# Mutating a minibinder against CutR

The target was the transcriptional regulatory protein CutR from *Streptomyces lividans*.

Target sequence: MRVLVVEDEQLLADAVATGLRREAMAVDVVYDGAAALERIGVNDYDVVVLDRDLPLVHGDDVCRKIVELGMPTRVLMLTASGDVSDRVEGLEIGADDYLPKPFAFSELIARVRALGRRTSVPLPPVLERAGIKLDPNRREVFRDGKEVQLAPKEFAVLEVLMRSEGAVVSAEQLLEKAWDENTDPFTNVVRVTVMTLRRKLGEPPVIVTVPGSGYRI

Starting binder: SEEEELREILKALLEFVEENGMPLGDLLWEALIEFLKNKNFKKVREMIKEFVKEAEKYLKEVEEAEKQ

Predicted starting complex, target first:
Amino acid sequence: MRVLVVEDEQLLADAVATGLRREAMAVDVVYDGAAALERIGVNDYDVVVLDRDLPLVHGDDVCRKIVELGMPTRVLMLTASGDVSDRVEGLEIGADDYLPKPFAFSELIARVRALGRRTSVPLPPVLERAGIKLDPNRREVFRDGKEVQLAPKEFAVLEVLMRSEGAVVSAEQLLEKAWDENTDPFTNVVRVTVMTLRRKLGEPPVIVTVPGSGYRI
Amino acid sequence: SEEEELREILKALLEFVEENGMPLGDLLWEALIEFLKNKNFKKVREMIKEFVKEAEKYLKEVEEAEKQ
């Protein structure tokens, strides 16, 4: 799932993005409505988490533009008030859901996931390779019929490797596909995640390191 | 100022979470909301101290997994 976070309070925007990324989402962040319109024009997002009160281009105008363009992108509007009138106005603009501030992070996650499931795109198939069965819709992984419990990023890495059908996937590609375009390329997070994933999948090993090139399954 | 200092600390903790593959968790999120909304900096510092304990526990768990 690819998400755009649009919020002018940078600490809040970054926290939302960090939390969504930890839930296996690819997340881009912008801090105003003009930047939001630019990103929406060049990238396909499943969900936009959109603050209503943005500088320069207001959140209402960003939402109207998405609706005008007929985009399949779903909009979760963040509002300063839970008043019925503000909620009605949000629905009239064409937002798919709204969430008043302050909100629990678990509530944000639940609403973003619910909106991500409302696409007209067919459900992705269950993936099978090397004795591994991965169901992207149920978020379940089995090895030789036994369920394996994976953290969200471990699941995302495994999914990328399985979708690559034995092709070598570089650490940089894993970072781009499972984390986001703005993740620090000097981080060890990919290597640590693959190491933990290998351990949880057990013996015999199914993920192969190709020295100097990356990983395959 | 104390506000500026705490903002930089919260930003660093978010970077730590992302760099180490740690779940965000309710505690850091609640500390951030307390900082932004209520500006109760004493409570924010207490919540940060609690989060640091969770982060240390997380790192130990990662280290134990690496030995297996």

All structures and binding outcomes here were computed, with no measured affinities behind them.

## Step 1

Mutating the binder from L to V at position 10 and E to Y at position 19 greatly reduced predicted binding. In the binder's first helix, L10 had rested against target L11, while E19 only grazed target T187 and V189. The mutant could not be placed reliably on CutR, so its contacts offered no explanation.

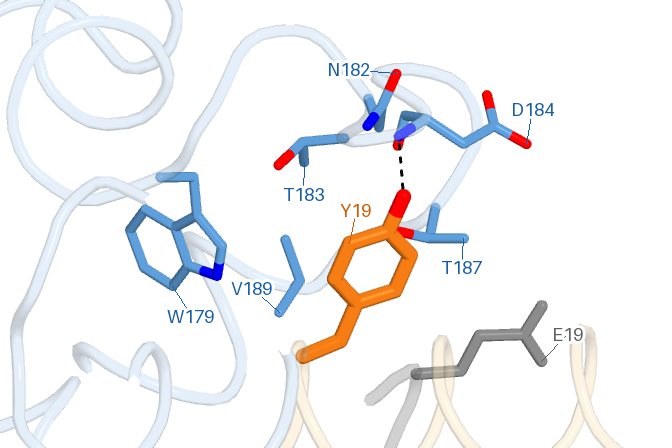
E to Y at position 19 near target T187 and V189, with the old side chain gray, the new one orange and target residues blue. Here and below, any dashes link polar atoms that lie close in one sampled model; a bond that most other predictions lack is treated as absent in the text.

## Step 2

R to Y at position 7, with K to E at position 57, made a poorer predicted binder. Binder R7 had formed a salt bridge with target E9; the tyrosine lay against target L11 instead. Position 57 had no lasting contact either way, so the lost charge pair was a plausible, though unisolated, cause.

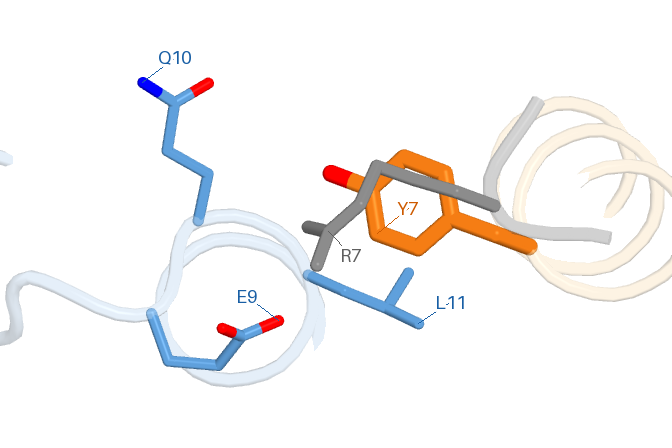
R to Y at position 7, beside target E9, Q10 and L11.

## Step 3

With L to D at position 24 and V to F at position 62, predicted binding was sharply reduced. The binder's loop residue L24 had covered target G19 and F105, whereas aspartate put a negative charge near target E23. Trading a hydrophobic contact for repulsion probably outweighed the closer contact of binder F62 with target V192.

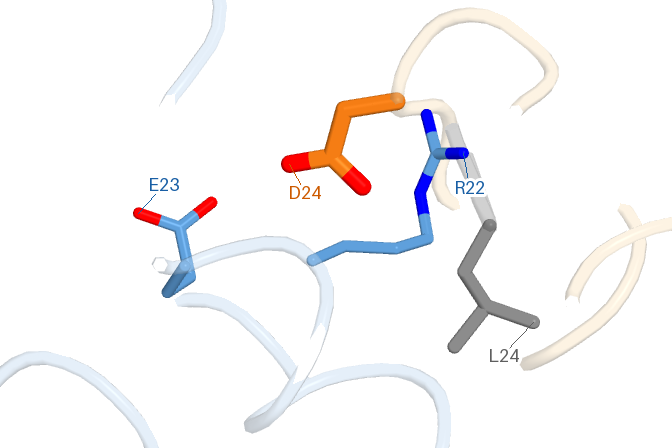
L to D at position 24 near target R22 and E23, with the old binder overlaid on the new pose.

## Step 4

R to Y at position 7, now with M to Y at position 22, gave a much poorer predicted binder. Originally, binder R7 had paired with target E9, and binder M22 had made a backbone hydrogen bond to target R22. No dependable arrangement emerged for the mutant, and the starting sequence remained the working design.

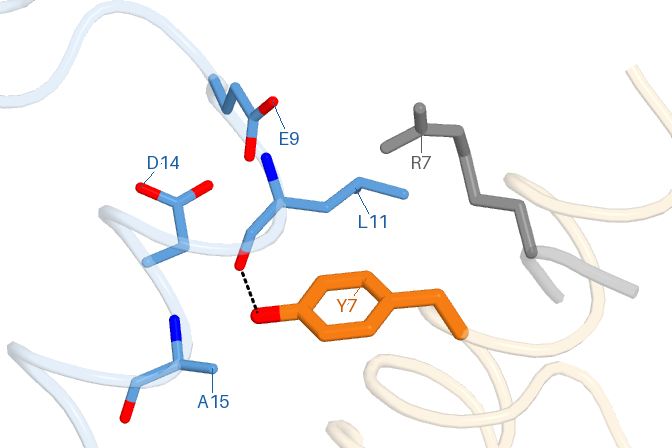
R to Y at position 7, with target E9, L11, D14 and A15.

## Step 5

L to V at position 32 improved predicted binding and was carried forward. On the binder's second helix, leucine had touched target L11; valine touched both L11 and A15. Binder L36 also reached target L11, although binder E18 lost its hydrogen bond to target T18. The smaller side chain may have let the helices settle together more snugly.

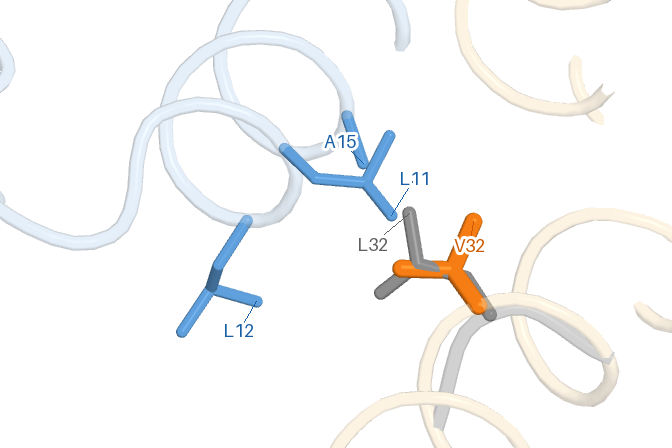
L to V at position 32, facing target L11, L12 and A15.

## Step 6

Combining L to M at position 13 with G to A at position 21 slightly reduced predicted binding. Position 13 had no persistent contact, and position 21 kept its backbone hydrogen bond to target R22. Elsewhere, contacts with target T18 grew, but binder L24 left target F105 and binder W29 lost its hydrogen bond to the backbone of target F103, perhaps tipping the balance.

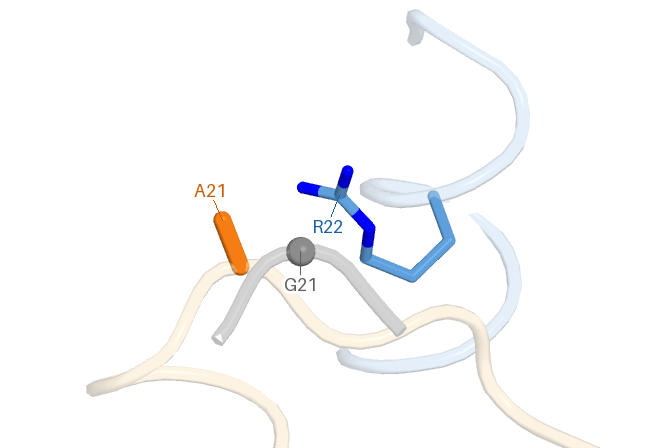
G to A at position 21, next to target R22.

## Step 7

A lone mutation, L to Y at position 10, produced a far poorer predicted binder. Both side chains met target L11, so the contacts did not explain the drop. A bulky ring with a polar hydroxyl may have fitted poorly in the leucine's space.

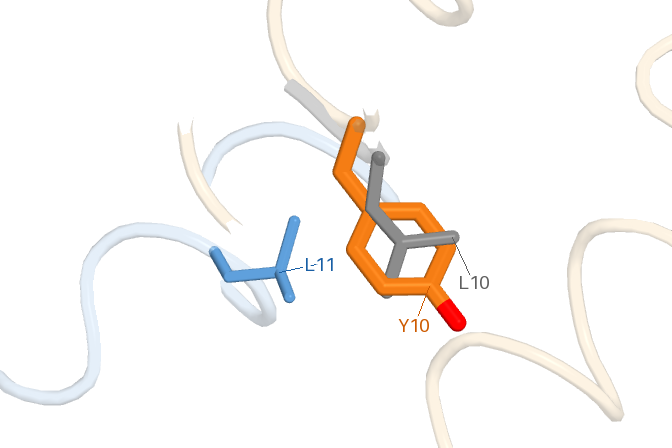
L to Y at position 10, beside target L11.

## Step 8

Changing L to D at position 36 reduced predicted binding severely. This second-helix leucine had nestled against target E9, L11 and L12. Aspartate gave up those contacts and brought its carboxylate near E9, whose salt bridge with binder R7 also disappeared. Lost nonpolar contact and charge repulsion probably both contributed.

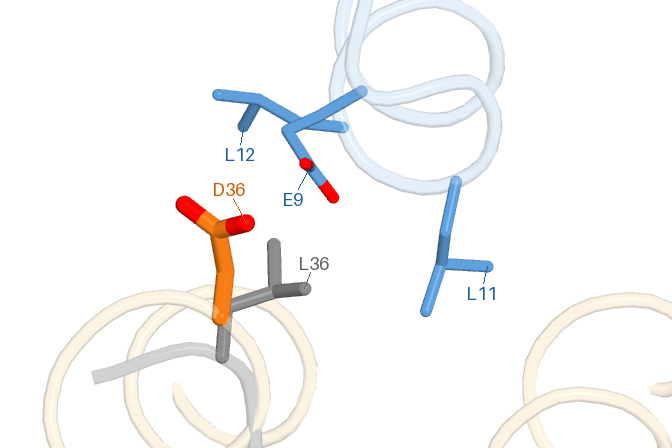
L to D at position 36, among target E9, L11 and L12.

## Step 9

L to I at position 14 left predicted binding essentially unchanged. Isoleucine preserved the first helix's contacts with target D14, A15 and T18 and added L11. Target R22 gained a salt bridge to binder E18 but lost its backbone hydrogen bonds with the binder's loop. Gains and losses apparently offset each other, and the working design kept leucine.

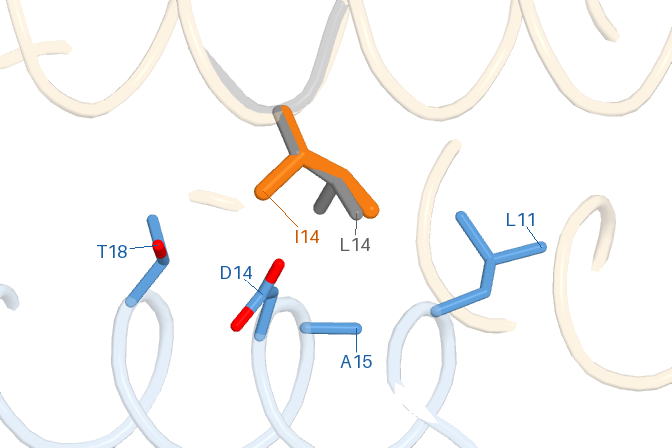
L to I at position 14 near target L11, D14, A15 and T18, with the old binder overlaid on the new pose.

## Step 10

G to A at position 21, paired with K to S at position 37, yielded a comparable predicted binder and was not retained. The backbone hydrogen bond from position 21 to target R22 survived. Serine only brushed target P102, where the longer lysine had leaned, suggesting that the lysine's contact was dispensable.

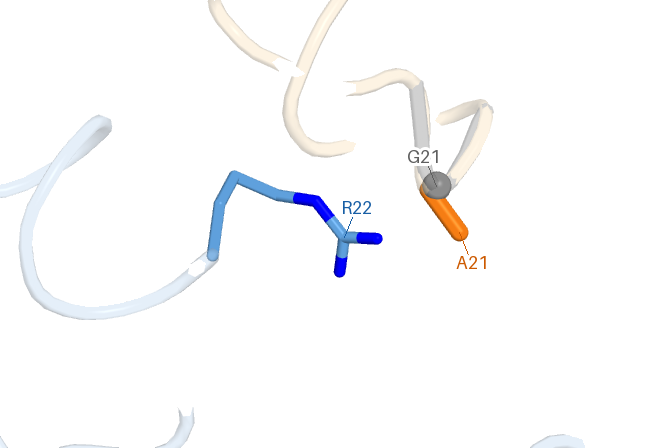
G to A at position 21 near target R22, with the old binder overlaid on the new pose.

## Step 11

After E to Y at position 18 and M to Q at position 22, predicted binding was greatly reduced. Tyrosine still touched target R21 but could not reproduce the glutamate's salt bridge. Binder Q22 kept the backbone hydrogen bond to target R22, while binder L24 came away from target G19 and F105. Either loss could have mattered.

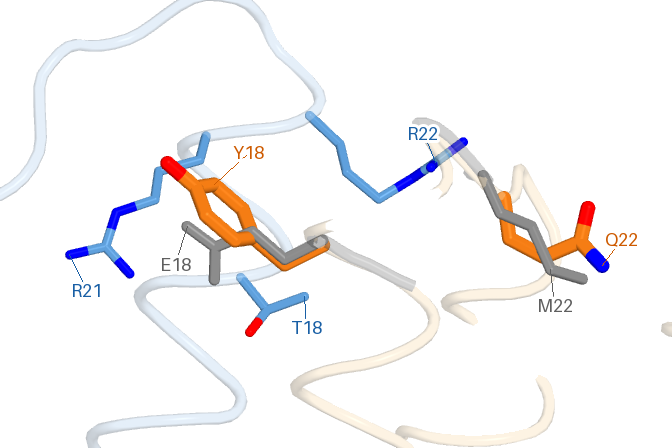
E to Y at position 18 and M to Q at position 22, with target T18, R21 and R22.

## Step 12

With R to K at position 45, predicted binding was about the same, and the mutation was not kept. This third-helix position stayed positively charged and never steadily engaged CutR. New contacts elsewhere, with target Q149 and P152, brought no evident benefit.

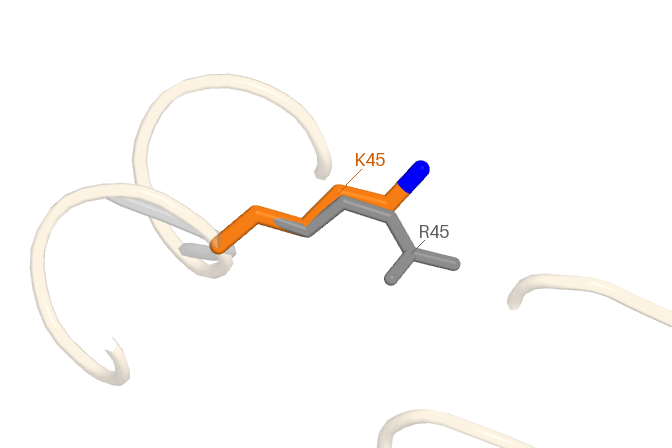
R to K at position 45, with the old binder overlaid on the new pose and no target residue close enough to draw.

## Step 13

N to H at position 20 and L to F at position 24 made a better predicted binder, which became the working design. Position 20 had no stable target contact before or after. Binder F24 kept the leucine's contacts with target G19 and F105 and extended to T18 and R22, while binder E18 regained its hydrogen bond to target T18. The broad ring probably covered this patch better, though it was never tested alone.

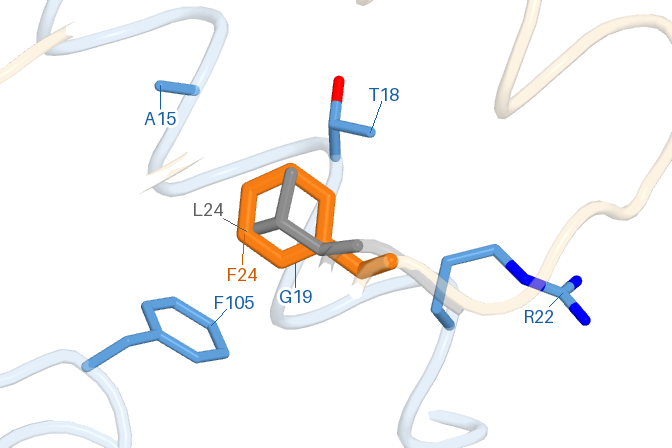
L to F at position 24, with target A15, T18, G19, R22 and F105.

## Step 14

Together, G to A at position 21, K to Y at position 37 and Y to W at position 58 improved predicted binding, and all were kept. Binder A21 retained its backbone hydrogen bond and reached target V192. Binder Y37 lay across target K101 and P102, with binder I33 joining it at the proline, while binder W58 merely skimmed target V192 and T196. Aromatic rings often stack well on proline, and A21 had brought no gain in earlier pairings, so Y37 was a plausible but unproven contributor.

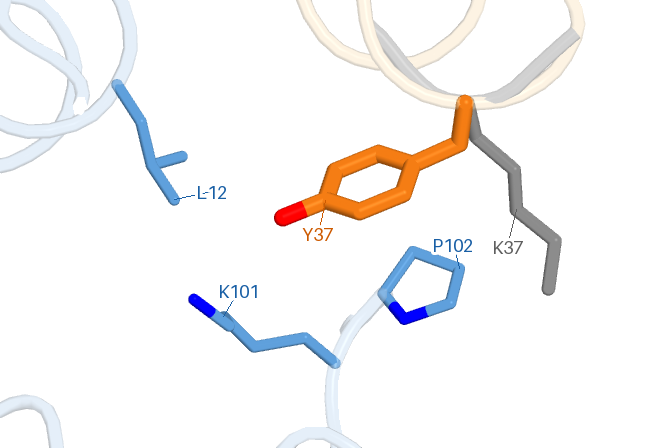
K to Y at position 37 near target L12, K101 and P102, with the old binder overlaid on the new pose.

## Step 15

K to M at position 11 left predicted binding effectively unchanged, so lysine stayed. It had made only glancing contact with target L11 and D14, whereas methionine settled against target Q10 and L11. Binder Y37 meanwhile lost touch with target K101, possibly cancelling any gain.

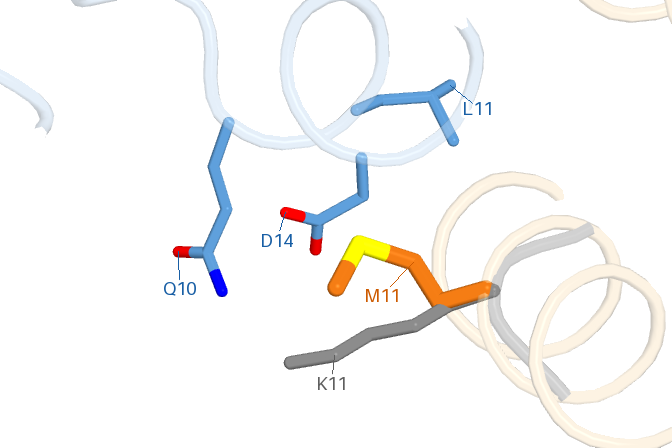
K to M at position 11, beside target Q10, L11 and D14.

## Step 16

E to N at position 18 with F to W at position 35 gave a poorer predicted binder. The shorter, neutral asparagine scarcely reached target T18 and R21, losing the glutamate's hydrogen bond and salt bridge. Tryptophan touched target L11 as phenylalanine had, but binder L36 lost that contact and binder R7 parted from target E9. The missing polar interactions were a likely cause, though the larger ring may have contributed.

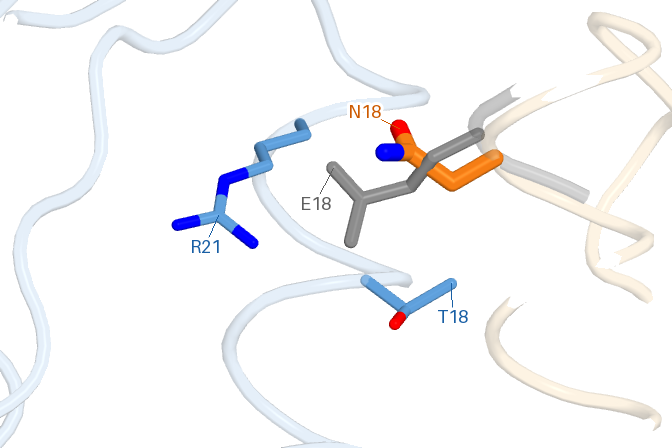
E to N at position 18, facing target T18 and R21.

## What the predictions favored

The best design was that of step 14, a far better predicted binder than the start. It carried H20, A21, F24, V32, Y37 and W58.

Final binder: SEEEELREILKALLEFVEEHAMPFGDLLWEAVIEFLYNKNFKKVREMIKEFVKEAEKWLKEVEEAEKQ

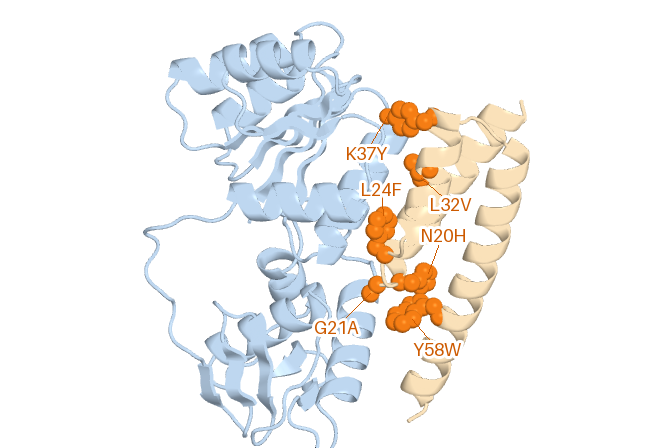
The final complex, with the target pale blue, the binder pale orange and side chains that differ from the start as orange spheres.

The predictions favored a hydrophobic binder face around target L11, L12 and A15: leucine at positions 10 and 36, leucine or isoleucine at 14, a compact valine at 32, and F35. Binder W29, never mutated, linked this patch to target F103 and F105. Aromatic residues appeared to suit binder position 24, over target G19 and F105, and position 37, against target P102, although both arrived with other mutations.

Around that face, the favored designs paired binder R7 with target E9 and binder E18 with target R21, and kept backbone hydrogen bonds between binder positions 21 and 22 and target R22. The predictions argued against tyrosine at position 10, against combinations that removed the charge at 7 or 18, and against aspartate at 36 or, probably, 24, where it faced the target's own acidic residues.